# Sequence changes in a minibinder against a Paeniglutamicibacter cupin

The target was a cupin domain-containing protein from Paeniglutamicibacter.

Target sequence: MSAKEFPQLLGGQALRVNRVPLNPEPVSTEHVSGEPATTATVPLGTLAGTEFGIWEMGVGSVYDVEAEEIFVVTAGHGTVVIEPFDGHPARTADLVPGTVMRLSAGMKTTWTVTEPLRKIYFTVADEPRGSE

Starting minibinder sequence: MIRISELSESQREFLYRLFKRLAGKKIADLLLNYENLEDALEELKEEAPDIYVKNLAWKIYQKYYKNDPEAREIYEKVMEFFSQ

Predicted structure:
Amino acid sequence: MSAKEFPQLLGGQALRVNRVPLNPEPVSTEHVSGEPATTATVPLGTLAGTEFGIWEMGVGSVYDVEAEEIFVVTAGHGTVVIEPFDGHPARTADLVPGTVMRLSAGMKTTWTVTEPLRKIYFTVADEPRGSE
Amino acid sequence: MIRISELSESQREFLYRLFKRLAGKKIADLLLNYENLEDALEELKEEAPDIYVKNLAWKIYQKYYKNDPEAREIYEKVMEFFSQ
């Protein structure tokens, strides 16, 4: 099925993050080991230059390069490893419901999920071309 | 042999987003001042292992450029370059 457009979350509206249907797709790049993990994203809109939405990852591992972001885990279990960054050594965080975490743009991460993970994320919207 | 000065606007935007996320604005601006794309990509190898570059390039392409044939050409060159 083709991707569906999700409407923005408007003022006064609420939704249940863990009840929103998503369309998981395999990560289409090479993997270090095992079967490819799936991910899905549904953007819900912007607030004051911040994009927010729901992200899901199925069981497995992925490599990522992060944007400036804060997220809250709402379901699932896993870990994220951050490679050394900005003078800090490598760090690991447990991902369980209720985890709040901040990521900085450029962090190189490895996400390993053992129970399908959902988070609500808030990230700086990418600059349009010509805004520099 | 791809000359950066001859890239379209969307091709330059794709590269800028990739370079900036990996290495920050200052380095992204420097890399886009290279004459040849291949030389800029070689320099980019100093910023991240190939798998991170490829995964990021794929994510950027899918989010912003999946319906842009010009950007696709540059995306495919990046993927080829970082596949050894």

All structures and binding effects described here came from computational prediction, and none was measured in a laboratory.

## 1. N55Q

N55Q, in the binder's helix 4, raised the predicted affinity over the starting design. The asparagine had hydrogen-bonded to the backbone of target Y63. Glutamine, one carbon longer, instead rested against target Y63 and H31 and made a backbone hydrogen bond with H31. Binder I51 and K54 also reached H31, and this broader contact may have outweighed the loss of a salt bridge from binder K20 to target E127. This mutant became the baseline.

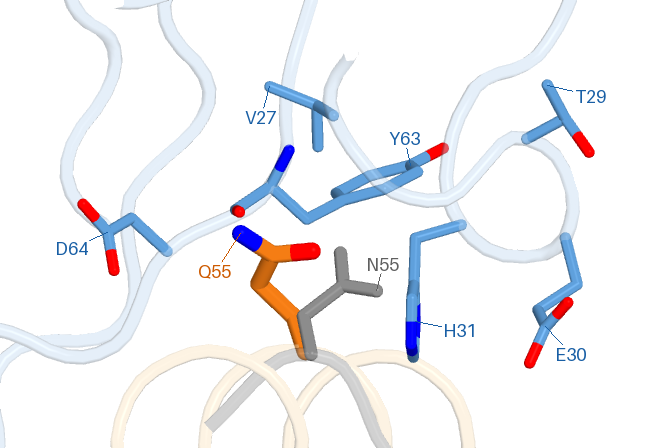
N55Q near target H31 and Y63, with the old side chain in gray, the new one in orange and target residues in blue. Each close-up shows one of several predicted models, with close polar atoms joined by dashes; some don't hold up in repeat predictions, and the text doesn't count them.

## 2. Y52W and Q55A

Introducing Y52W and Q55A together in helix 4 improved the modelled binding. Tryptophan kept the tyrosine's contacts with target Y63, D64, V65, E83 and K108, gave up a hydrogen bond to E83, and extended to T109. Alanine still touched target H31 and Y63, without glutamine's hydrogen bond. The larger ring may have covered the target's strands more fully, but neither change was tested alone, so the credit could not be divided. Both were carried forward.

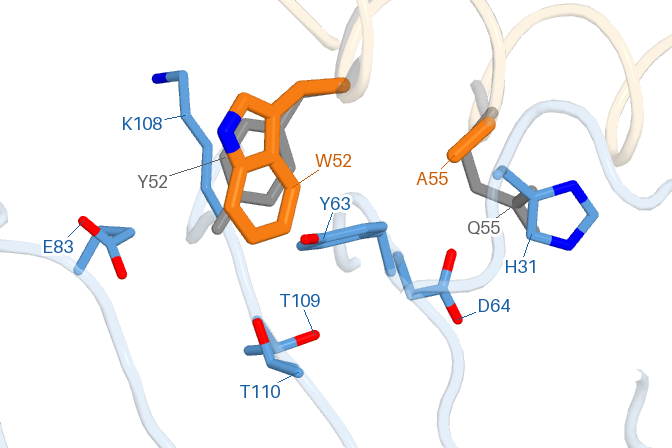
Y52W and Q55A with target H31, Y63, E83, K108 and T109.

## 3. K59Y

Carrying K59Y, the binder was predicted to bind far worse than the baseline. From helix 4, the lysine had formed a salt bridge with target D64 and a hydrogen bond to the backbone of target V65. The mutant could not be placed reliably on the target. A rigid, neutral ring was probably a poor substitute for a flexible, positive group serving both partners. K59 stayed.

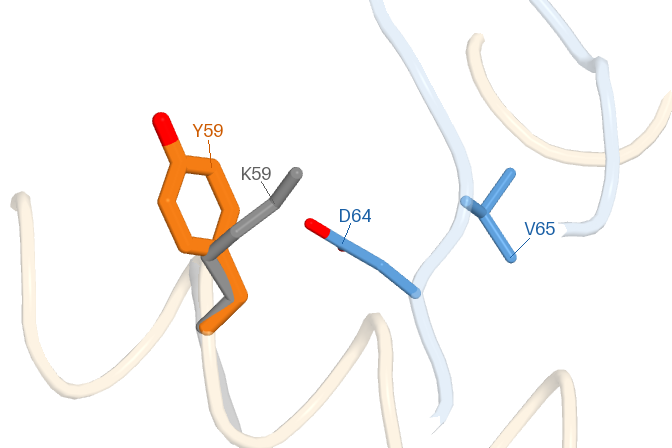
K59Y beside target D64 and V65, with the mutant laid onto the earlier design's pose.

## 4. R21Y and W52D

With R21Y in helix 1 and W52D in helix 4, the computed affinity fell steeply. The arginine had lain along target V65, E66 and A67 and paired with D126, while the tryptophan had covered the patch around target Y63 and K108. No dependable binding arrangement emerged. Losing the salt bridge, losing the large ring, or putting an acid near target D64 and E83 could each have contributed. Both changes were dropped.

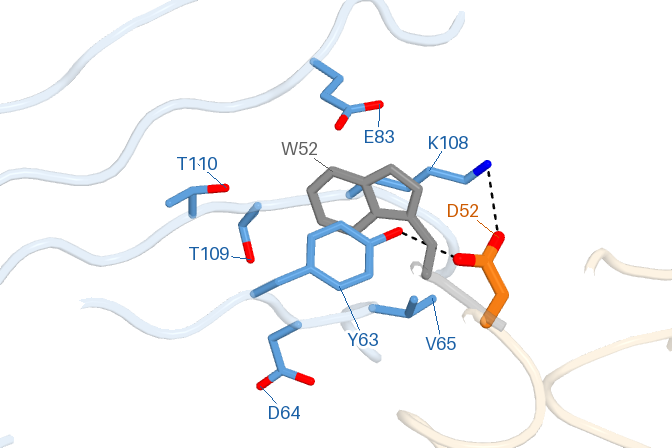
W52D among target Y63, D64, V65, E83 and K108.

## 5. I51T

I51T left the design an about equally good binder in the predictions. Near the start of helix 4, threonine leaned against target Y63 as isoleucine had, although binder M79 lost contact with target E30. Apparently a smaller, more polar side chain could do the same job here. The baseline kept I51.

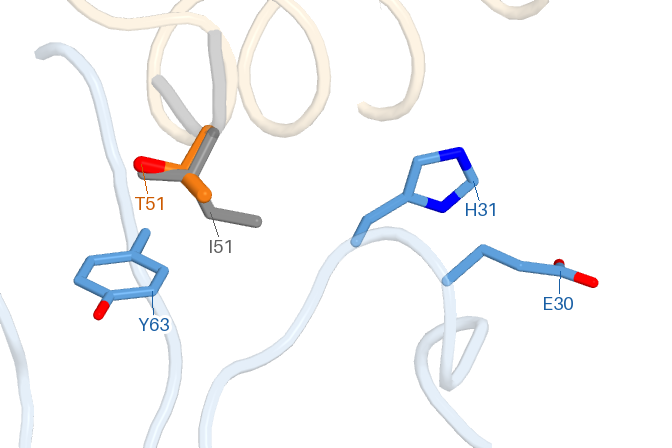
I51T next to target E30, H31 and Y63.

## 6. R17K and R21K

R17K and R21K, both in helix 1, sharply lowered the predicted affinity. Each arginine had formed a salt bridge with target D126. K21 kept that pairing but no longer lay against target V65, E66 and A67, and K17 found no stable partner. The binder shifted, and its L22, P49 and M79 lost their contacts too.

Positive charge alone was evidently insufficient. Arginine's longer reach and flat guanidinium group probably mattered at one or both positions, and the baseline retained both arginines.

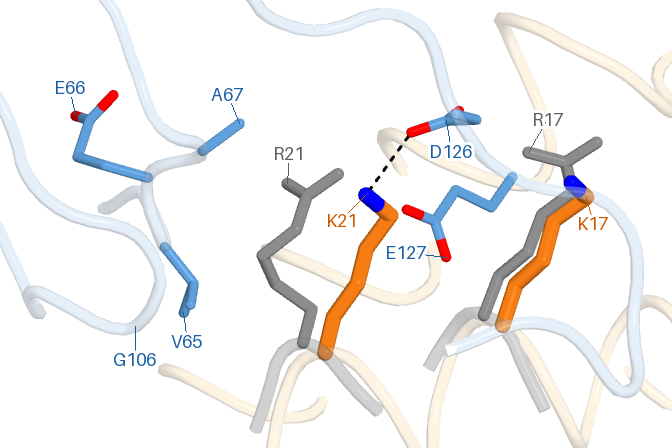
R17K and R21K with target V65, E66, A67 and D126.

## 7. L32Y

Introducing L32Y in helix 2 gave no real shift in modelled binding. The leucine had only grazed target R129, and the tyrosine made no lasting contact, as might be expected at the edge of an interface. Elsewhere, binder W52 gained a hydrogen bond to the backbone of target T109, while binder K54 lost its salt bridge to target E30. The change was not kept.

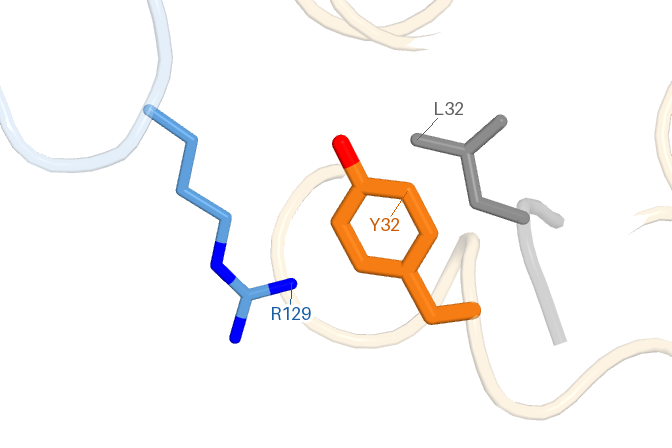
L32Y and target R129.

## 8. I51P

Carrying I51P, the binder was predicted to bind better than the baseline. Proline preserved isoleucine's contact with target Y63, and neighbouring binder W52 gained a hydrogen bond to the backbone of target T109. That bond had also appeared with L32Y without a net benefit, so it may not have been the whole explanation. Proline often suits a helix's first turn and sits well against aromatic rings, and it may have steadied this end of helix 4. This mutant became the baseline.

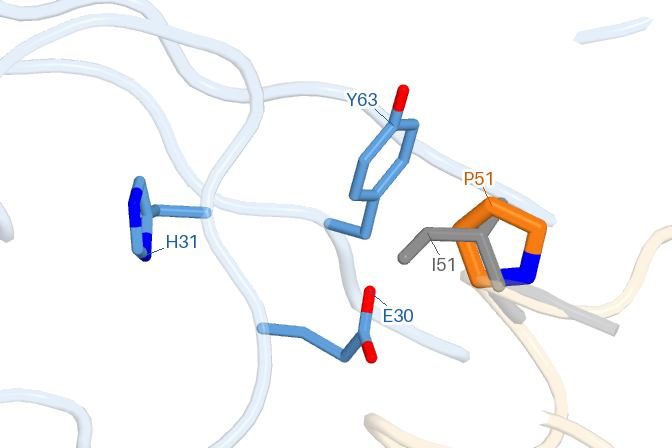
I51P alongside target E30, H31 and Y63.

## 9. Y34I

With Y34I, the computed affinity stayed about where it was. This position lay in a binder loop, where neither tyrosine nor isoleucine consistently touched the target, so the interface had little to gain or lose. Y34 was retained.

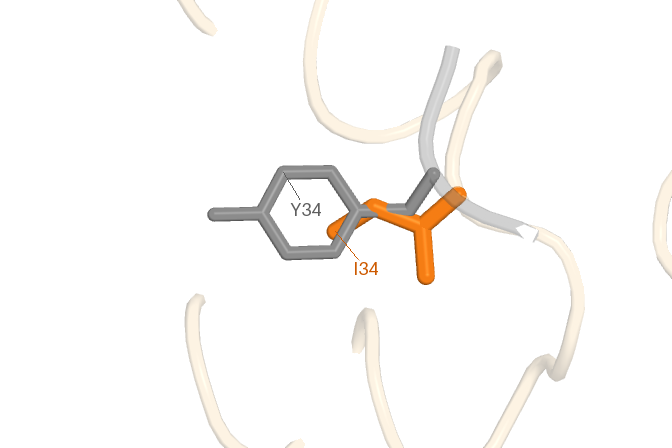
Y34I, with no target residue close enough to be drawn.

## 10. A55E

A55E made the design a much weaker binder in the predictions. Alanine had tucked its methyl group from helix 4 against target Y63, whereas the glutamate mutant yielded no trustworthy complex. Length alone was an unlikely cause, since similarly sized glutamine had helped here, albeit in an earlier background. A negative charge near target E30 and D64 seemed the likelier problem. A55 stayed.

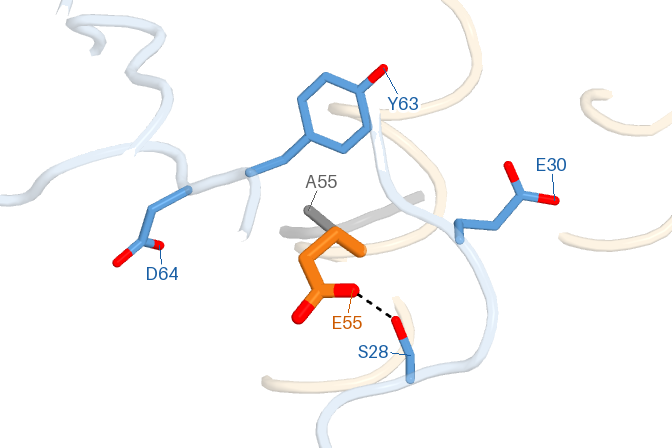
A55E near target S28, E30, Y63 and D64.

## 11. E9D

E9D, in helix 1, kept the predicted affinity essentially unchanged. The shorter aspartate lost glutamate's salt bridge to target R129. Binder Y64 also lost its hydrogen bond to target D126, while binder R21 gained contact with target E66. Both lost interactions therefore looked dispensable, the first perhaps because R129 lay in a potentially mobile tail. The baseline kept E9.

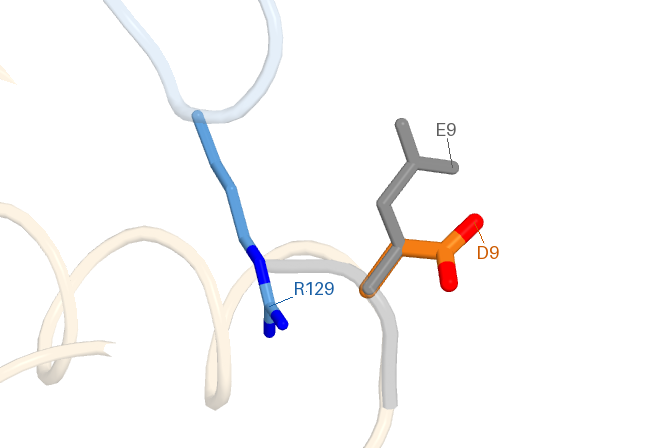
E9D and target R129.

## 12. E9K and R21Y

Introducing E9K and R21Y into helix 1 brought a large decline in modelled binding. K9 lost the pairing with target R129. Y21 hydrogen-bonded to target D126, but lacked arginine's salt bridge and its contacts with target V65, A67 and A105. The tolerance for E9D cast suspicion on R21Y, although reversing the charge near R129 could have carried its own cost. Neither change was kept.

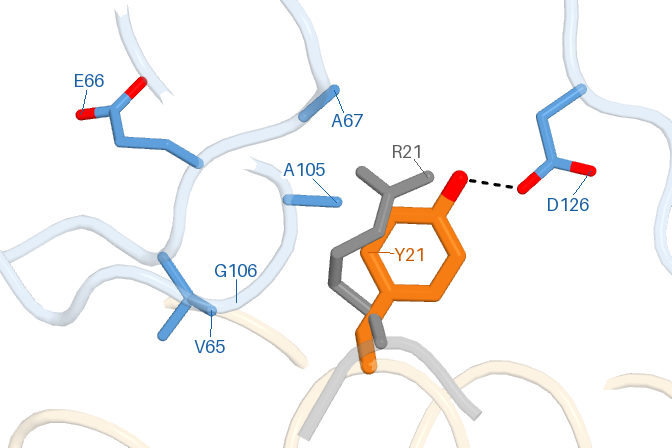
R21Y with target V65, A67, A105 and D126.

## 13. P51L

Carrying P51L, the binder was expected to bind far worse than the baseline. Leucine still touched target Y63, and binder R21 merely traded contact with target A105 for E66, so the contacts did not explain the drop. Proline's advantage over isoleucine, threonine and leucine was consistent with a benefit from its constrained backbone. P51 stayed.

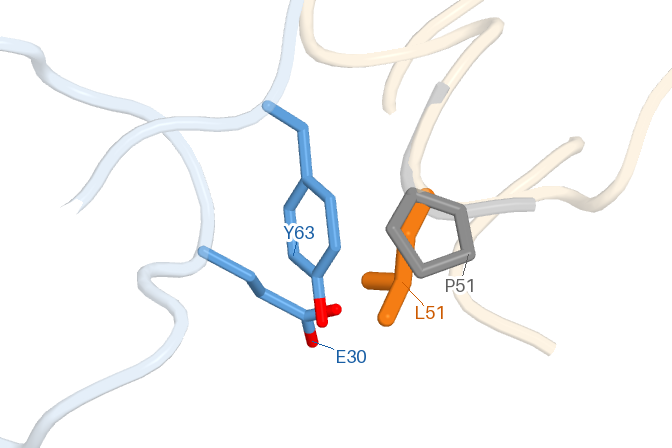
P51L beside target E30 and Y63.

## 14. A55G

With A55G, the computed affinity fell a long way. Alanine's methyl group had rested on target Y63, which glycine hardly reached, and binder R21 lost contact with target A105. Glycine also favors helices much less than alanine does, so the change may have both left a gap and loosened helix 4. It was discarded.

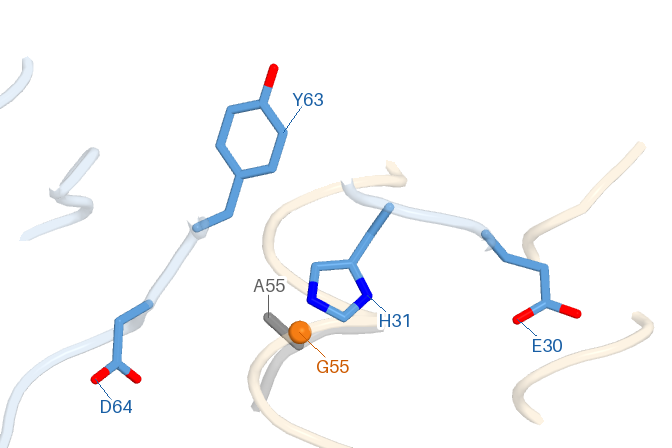
A55G with target E30, H31, Y63 and D64.

## 15. K63D

K63D, in helix 4, left the design a weaker binder by prediction. The lysine had formed a salt bridge with target E51, and aspartate found no steady partner. Binder Y64 lost its hydrogen bond to target D126, but that had also happened with E9D at no apparent cost. The charge reversal beside an acidic surface was thus the more plausible cause. The binder kept K63.

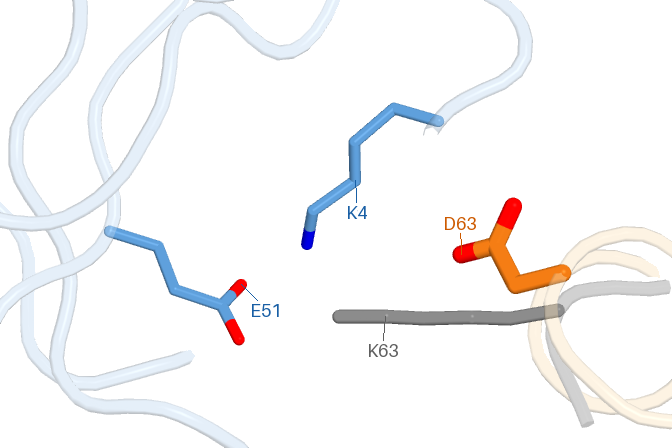
K63D near target K4 and E51.

## 16. W52S

W52S drastically lowered the predicted affinity. The tryptophan had spanned target Y63, V65, E83 and K108 and hydrogen-bonded to the backbones of target D64 and T109. With serine, the binder had no convincing placement. This single change suggested that the ring anchored helix 4 across a surface far too wide for a small polar side chain. W52 stayed.

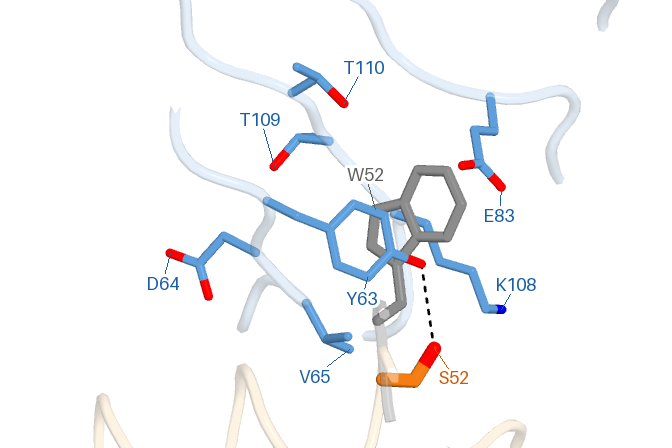
W52S among target Y63, D64, V65, E83, K108 and T109.

## 17. W52R and W58Y

Introducing W52R and W58Y into helix 4 caused a severe decline in modelled binding. W52 had occupied the patch around target Y63 and K108, while W58 had hydrogen-bonded to target S28 and rested on T29. The mutant's position was too uncertain to assign new contacts. Arginine may have fitted poorly beside positive K108, but the smaller ring at binder position 58 could also have hurt. Both changes were dropped.

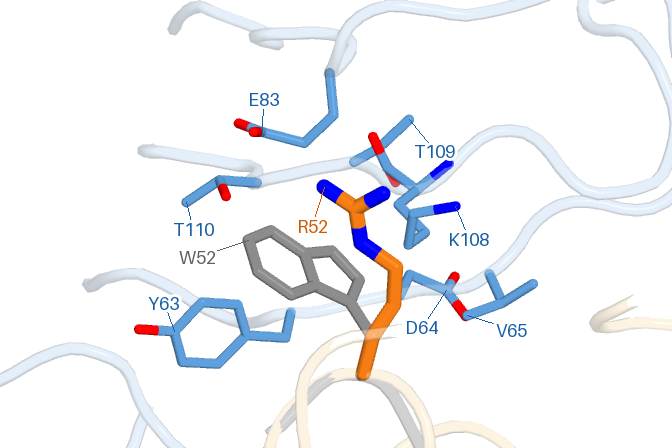
W52R near target Y63, E83 and K108, with the mutant laid onto the earlier design's pose.

## The final design and what the target wants

The best design was mutant 8, which differed from the start by I51P, Y52W and N55A. It was predicted to bind far better than the starting design, with a confidently modelled interface.

Final sequence: MIRISELSESQREFLYRLFKRLAGKKIADLLLNYENLEDALEELKEEAPDPWVKALAWKIYQKYYKNDPEAREIYEKVMEFFSQ

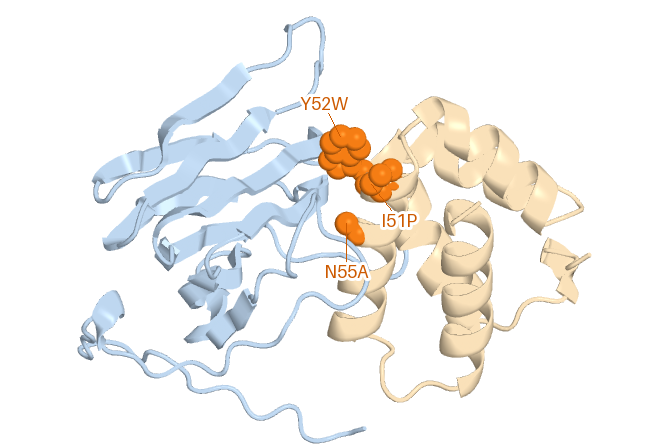
The whole final complex, with the target in pale blue, the binder in pale orange and side chains that differ from the start as orange spheres.

The predictions favored a close fit between helix 4 and the surface around target Y63, V65 and K108. On the binder, that meant proline at 51, a large aromatic ring at 52 and an uncharged side chain at 55 able to reach Y63, with tryptophan and alanine the best pairing tried.

Around that core, they favored positive side chains facing the target's acids: binder K59 with target D64, binder K63 with target E51, and binder R17 and R21 with target D126. Binder positions 9, 32 and 34 tolerated the single changes tried.

The changes to avoid, according to the predictions, were serine at 52, leucine at 51, glycine at 55, tyrosine at 59 and an acid at 55 or 63. Every mutant that replaced R21 also fared badly, though each carried a second change, so arginine remained the best-supported choice there.